The starting design was a nanobody modelled with all three CDRs against its target, a ToxN/AbiQ family toxin from a type III toxin-antitoxin system of Bacillota. All structures and binding changes here were computed, not measured.

Target sequence: MNLPQNDYQILRLTEHFYNAYPDPPYREVLKKNQRAYNCLLFQTHYDFFICIPYRTEIHHPYAFHFSKTKRSKAHKSGLDYSKIIIITKTNYLDSTDAIVDKDEYNETMINLERIKKDALYYVEEYMECMNGKRKLHKKMFDRKYGFSTLQYFHKELGIEGLKQT

Starting nanobody: EVQLVESGGGLVQPGGSLTLSCAASGFTFRFAGMAWYRQAPGKKRELVAYISAAGNTKYMDSVKGRFTISRDNAKNSVYLQMNSLRAEDTAVYYCAKPEDLLAFRYGSPDVYWGQGTLVTVSS

Modelled complex:
């Protein structure tokens, strides 16, 4: 039994990425350049990478929360969908493997299909709302996506020049 | 630096087969989508086949069922298997790597090209 090895990699992002997304104005982009991302080679028609950061202190539901790791019991650790990075420029991905805790790696791999499905849904719901194909109440949209990094990747997501004012 | 080196072109009779190869260097191959284009004399260059980093493929209509694009990430190589060749397949074939994966979605002009390899299908 083989998991699809070309469906994901655990990587860091490069200095090229962080130089292209400085704060200001990209406030929601997580700034630690050693941070590991579960980078899904998305296998739909979009041909982009959905990169989901590993982090602690996730206090919202838009994430895969680890439940069986050392950090999940004390630090609310997980993969945060609200901080997803959409990558289409390959020099933004560091080709050397990132290191994550063994227990987080294992829980990621056991749940990889759920994580892929949920991450894709989070991204596609955003795209459908921004393209007018799905309607969410404004307060619900603002709660779910108001602090999301997806606002920074409209070109990559195929969202026409919608203003975020 | 991005380098793309095609090989495998030649003269073949109609109904014959050829395998084109493209050796790539200067970038992280497993992250990149790769393509084959062709250009017949006096015509514009056209996309023949595309393979994404994930292995998803797309073909122009006239080659579907006859041509197969594939990749070998261990050898940093992309291939085009061409079967049931026709006279209208005669062209210079180019390996291509987009600067940005969006290039194939939005028709971006920024693509790295190989030198090309000539395929001639003739009696």

Numbering runs sequentially along each chain, not by an antibody scheme. In CDR1, Thr28 lay against target Ser95, Arg30 hydrogen-bonded to target Gln9, and Phe31 covered a partly hydrophobic patch. CDR2 met the toxin around Gln43 and Asp47. In CDR3, Asp100, Leu101 and Leu102 gathered around target Thr88.

## Trial 1: positions 31 and 105

With leucine in place of Phe31 and lysine in place of Arg105, predicted affinity decreased, so the starting design remained the reference, the best so far. Phe31 had rested on target Leu11, Thr90, Leu93 and Ser95, while Arg105 had hydrogen-bonded to the backbone of target Tyr46 and Glu156. The variant could not be placed reliably, leaving the cause unclear.

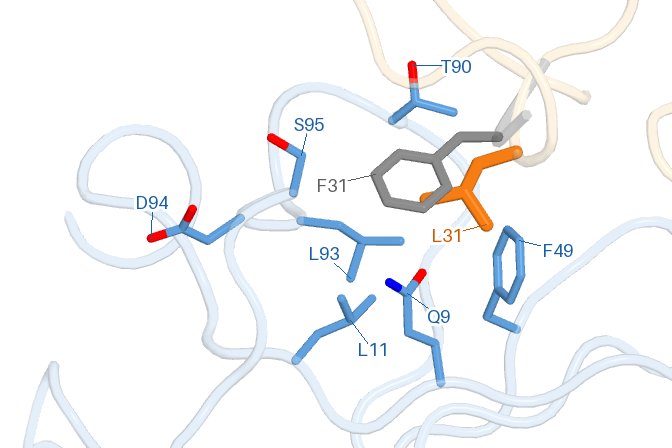
Leucine (orange) in place of Phe31 (gray), with target residues in blue, including Leu11, Thr90 and Leu93. In every panel, a dashed line is a polar contact in that particular model; the description keeps to bonds found in a majority of the models.

## Trial 2: positions 53 and 54

Proline in place of Ala53 and tyrosine in place of Ala54 increased predicted affinity, and both were carried forward. Ala53 had only grazed target Leu41, whereas proline sat against target Phe49. Tyrosine gave up a backbone hydrogen bond to target Asn6 but extended the packing from target Gln43 to Leu41 and Phe42. The two rings probably filled space the alanines had left open.

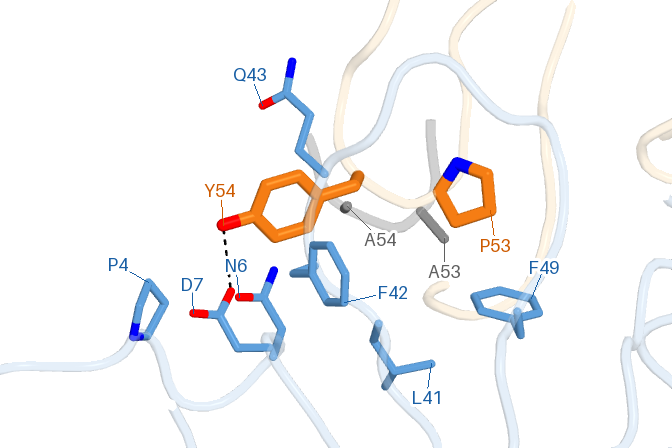
Proline and tyrosine in place of Ala53 and Ala54, with target Leu41, Phe42, Gln43 and Phe49.

## Trial 3: positions 31 and 104

Leucine in place of Phe31, with tryptophan in place of Phe104, raised predicted affinity and gave a new reference. Leu31 traded phenylalanine's broad patch for target Phe49, a suitable partner for an aliphatic side chain. Neither residue at 104 made a lasting contact. Binder Tyr54 shifted onto target Thr44 and His45, and binder Thr28 gained a hydrogen bond to target Ser95, so the benefit may have come from a resettled interface.

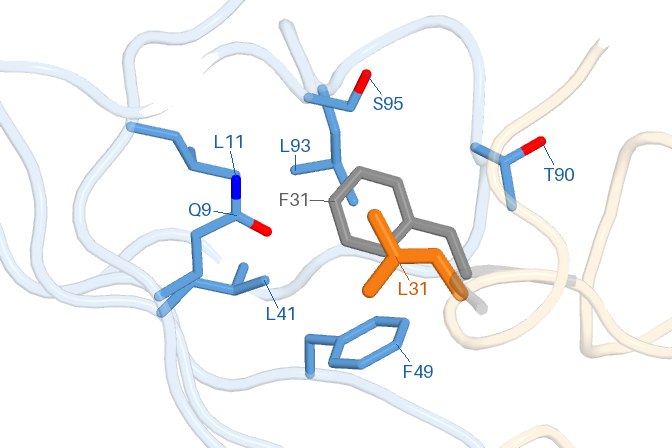
Leucine in place of Phe31, with target Leu11, Leu41, Phe49 and Leu93.

## Trial 4: positions 54 and 108

Alanine in place of Tyr54 and aspartate in place of Ser108 decreased predicted affinity sharply. The methyl group lost the ring's hold on target Thr44 and His45, and binder Asn56 exchanged its hydrogen bonds to target His45 and Asp47 for one to the backbone of target Tyr46. Position 108 had no stable contact either way, making the missing ring the likelier cause.

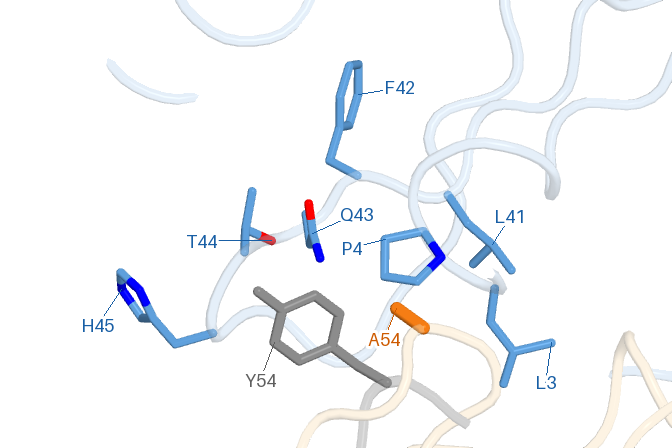
Alanine in place of Tyr54, with target Leu41, Phe42, Thr44 and His45.

## Trial 5: positions 32 and 100

Leucine in place of Ala32 and serine in place of Asp100 brought a large decrease in predicted affinity. Ala32 had just brushed target Thr90, while Asp100 had hydrogen-bonded to target Thr88 and formed a salt bridge with target Lys89. No dependable pose emerged, but serine cannot supply that charge, and leucine may have been too bulky.

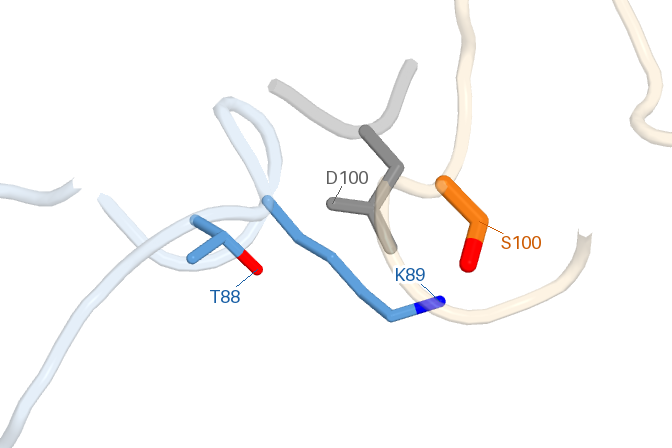
Serine in place of Asp100, overlaid on the reference pose, with target Thr88 and Lys89.

## Trial 6: positions 33 and 54

With alanine in place of both Gly33 and Tyr54, predicted affinity fell. Position 33 made no persistent contact before or after. Ala54 touched target Gln43 instead of Thr44 and His45, and binder Asn56 again lost its bond to the target His45 backbone, suggesting that tyrosine helped position its neighbour.

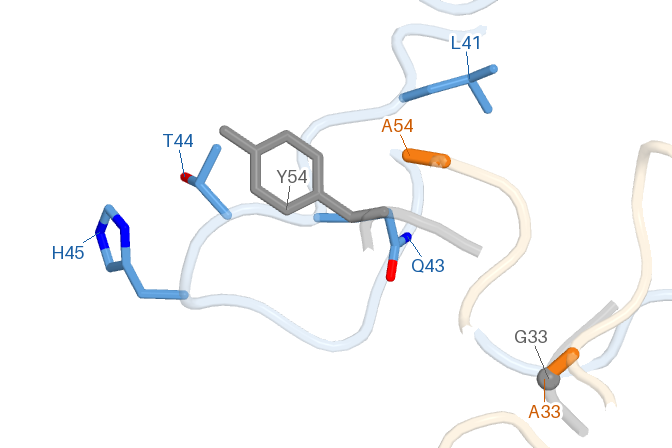
Alanines in place of Gly33 and Tyr54, with target Gln43, Thr44 and His45.

## Trial 7: positions 54 and 109

Alanine in place of Tyr54, paired with aspartate in place of Pro109, lowered predicted affinity. Neither residue at 109 engaged the toxin steadily. Ala54 settled on target Gln43, and binder Asn56 followed, leaving target His45 and Asp47 for the Gln43 backbone.

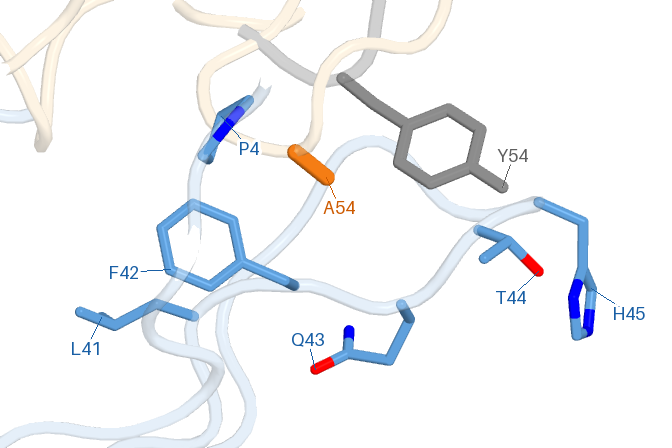
Alanine in place of Tyr54, with the target stretch from Leu41 to His45.

## Trial 8: positions 53 and 54

Putting alanine in place of both Pro53 and Tyr54 greatly decreased predicted affinity. This reversal removed the rings that had met target Phe49, Thr44 and His45, and the binding pose became uncertain. The pair evidently still mattered alongside Leu31 and Trp104 in the nanobody.

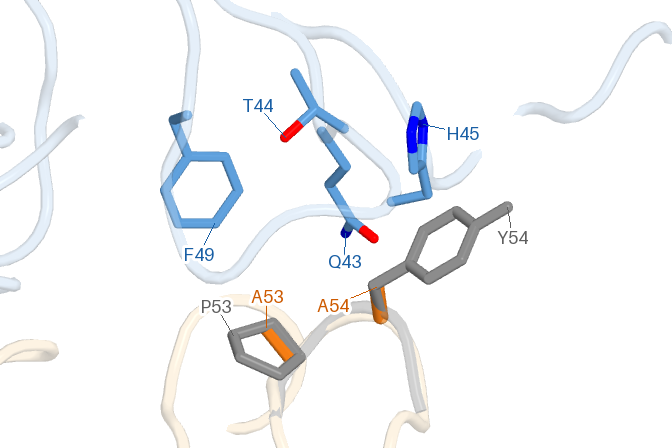
Alanines in place of Pro53 and Tyr54, overlaid on the reference pose, with target Thr44, His45 and Phe49.

## Trial 9: positions 53 and 101

Tyrosine in place of Pro53 and arginine in place of Leu101 sent predicted affinity steeply down. Both original residues had leaned on target Phe49, and Leu101 also on target Asp47 and Thr88. The variant had no trustworthy placement, though extra bulk and charge plausibly suited this shared hydrophobic contact poorly.

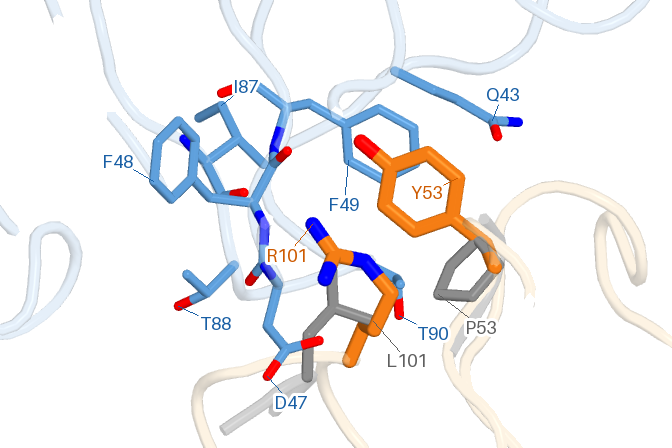
Tyrosine and arginine in place of Pro53 and Leu101, overlaid on the reference pose, with target Asp47, Phe49 and Thr88.

## Trial 10: positions 28 and 101

With tyrosine in place of both Thr28 and Leu101, predicted affinity dropped far below the reference. Thr28 had hydrogen-bonded to target Ser95, and Leu101 had paired its backbone with that of target Thr88. A large ring may have crowded either site, but the pose was too uncertain to tell.

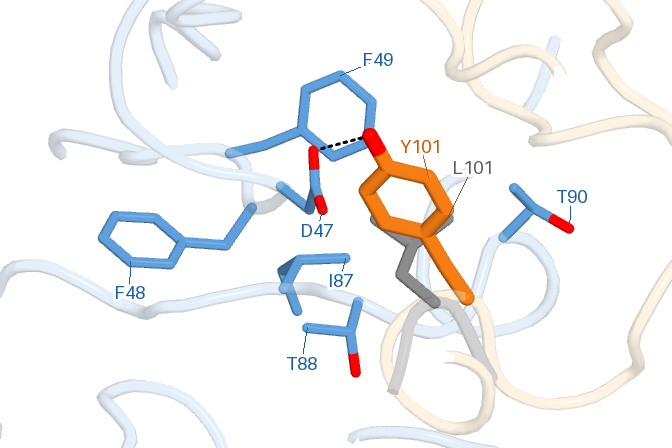
Tyrosine in place of Leu101, with target Asp47, Phe49 and Thr88.

## Trial 11: positions 53 and 106

Glycine in place of Pro53 and arginine in place of Tyr106 caused a large fall in predicted affinity. No convincing complex was found. Glycine lacks the rigid ring that had met target Phe49, and arginine put a positive charge where tyrosine had lain against target Lys155. Either could have contributed.

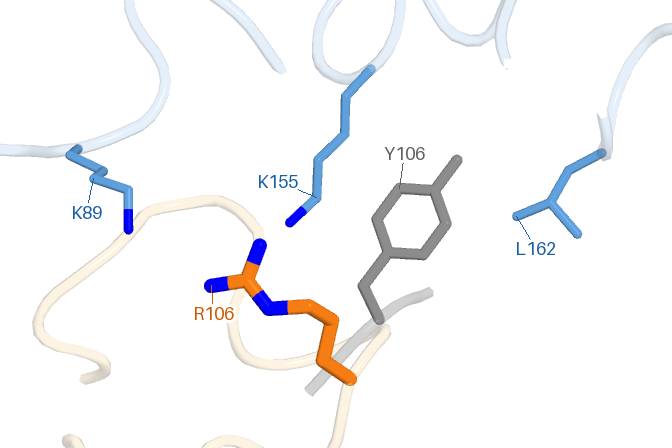
Arginine in place of Tyr106, overlaid on the reference pose, with target Lys89, Lys155 and Leu162.

## Trial 12: positions 30 and 101

Asparagine in place of both Arg30 and Leu101 decreased predicted affinity severely. Asn30 lost the hydrogen bond to target Gln9. Asn101 kept the backbone bond and packing with target Thr88 but let go of target Asp47 and Phe49, suggesting that a polar side chain of similar size could not do leucine's job.

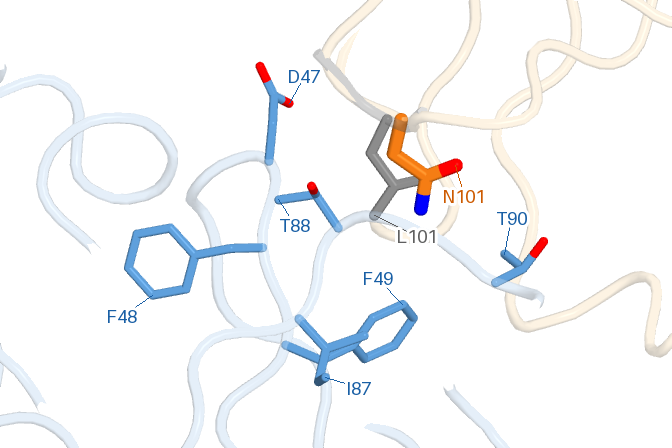
Asparagine in place of Leu101, with target Asp47, Phe49 and Thr88.

## Trial 13: positions 100 and 102

Glutamine in place of Asp100 and aspartate in place of Leu102 left predicted affinity much lower. The new contacts could not be read with confidence. Neutral glutamine would forfeit the salt bridge to target Lys89, while aspartate would poorly reproduce leucine's nonpolar packing against target Thr88 and Lys155.

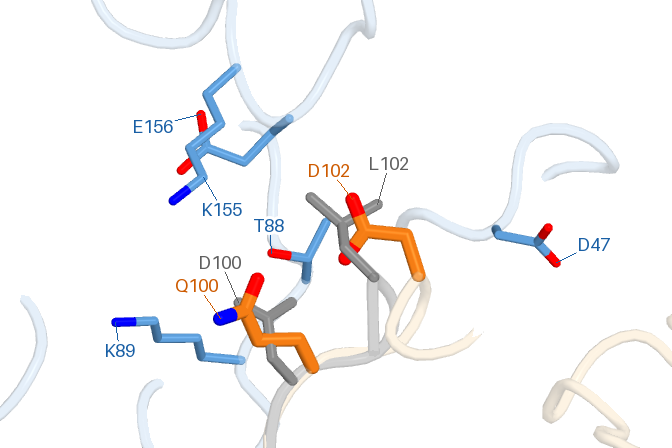
Glutamine and aspartate in place of Asp100 and Leu102, with target Thr88, Lys89, Lys155 and Glu156.

## Trial 14: positions 56 and 106

With glutamate in place of Asn56 and phenylalanine in place of Tyr106, predicted affinity decreased greatly. Asn56 had hydrogen-bonded to target Asp47 and the His45 backbone. Glutamate merely skimmed that histidine and may have been repelled by the aspartate. Phe106 also lost tyrosine's contact with target Lys155.

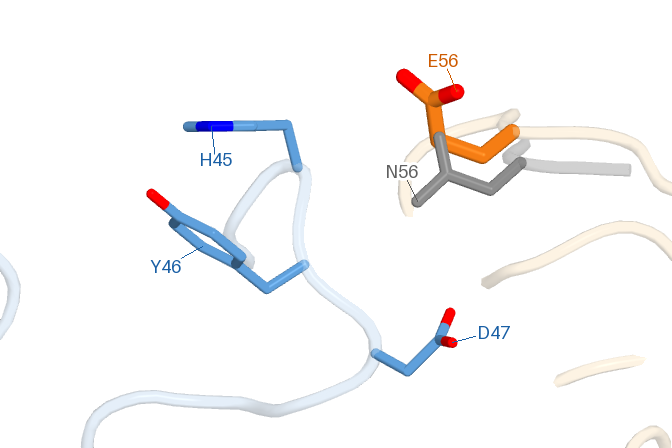
Glutamate in place of Asn56, with target His45, Tyr46 and Asp47.

## Trial 15: positions 58 and 105

Tyrosine in place of Lys58 and lysine in place of Arg105 increased predicted affinity, displacing the reference that had stood since trial 3. Lys58 had lacked a steady partner, whereas tyrosine lay against target Asp47 and hydrogen-bonded to it. Binder Trp104 gained a bond to the same aspartate. Arg105 had scarcely reached target Gly158, but lysine formed a salt bridge with target Glu160.

Both substitutions from trial 1 were now in the reference, so their effects may have depended on context or been outweighed by their partners.

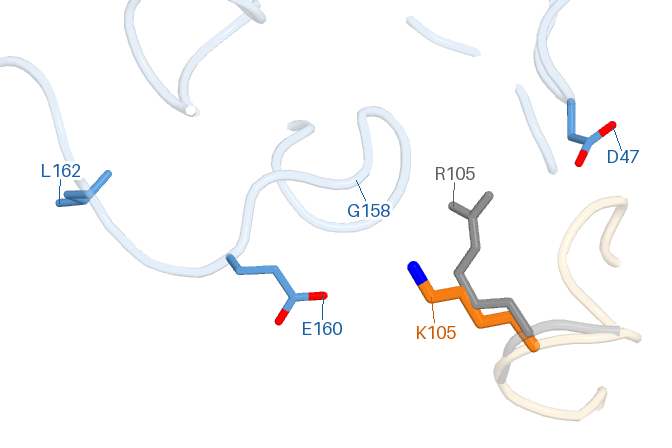
Lysine in place of Arg105, with target Asp47, Gly158 and Glu160.

## Trial 16: positions 54 and 108

Alanine in place of Tyr54 and aspartate in place of Ser108, repeated on the new reference, decreased predicted affinity and were not kept. Ala54 retained contact with target Gln43 but lost Thr44 and His45, while position 108 still had no regular partner. This again pointed to the ring, although it was never removed alone.

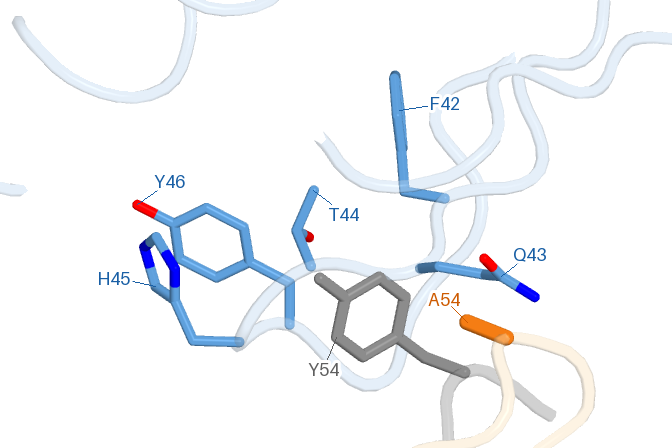
Alanine in place of Tyr54, with target Gln43, Thr44 and His45.

## The final design

The best design came from trial 15 and carried Leu31, Pro53, Tyr54, Tyr58, Trp104 and Lys105. Its predicted affinity was far above that of the start, and its interface was modelled with moderate confidence.

Final nanobody: EVQLVESGGGLVQPGGSLTLSCAASGFTFRLAGMAWYRQAPGKKRELVAYISPYGNTYYMDSVKGRFTISRDNAKNSVYLQMNSLRAEDTAVYYCAKPEDLLAWKYGSPDVYWGQGTLVTVSS

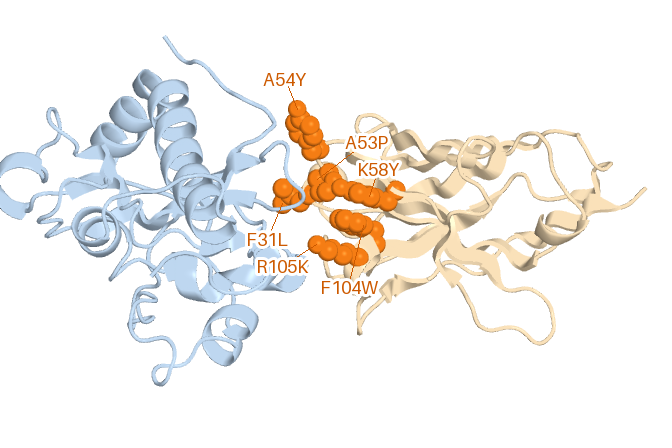
The final complex, with the target pale blue, the binder pale orange and side chains that differ from the start as orange spheres.

## What this target wants

The predictions favored compact nonpolar side chains around target Phe49, supplied by binder Leu31, Pro53 and Leu101, and an aromatic ring at binder position 54 along target Gln43 to His45. Target Asp47 drew neutral hydrogen-bond donors: Ser52, Asn56, Tyr58 and Trp104 of the nanobody. Two salt bridges complemented these, from binder Asp100 to target Lys89 and from binder Lys105 to target Glu160.

On the binder, the predictions disfavored alanine at 54, replacing Pro53, polar or bulkier residues at 101, neutralizing Asp100, and acids at 56 or 102. Because substitutions always came in pairs, these preferences are inferences, best supported at positions 53, 54 and 101, where several trials agreed.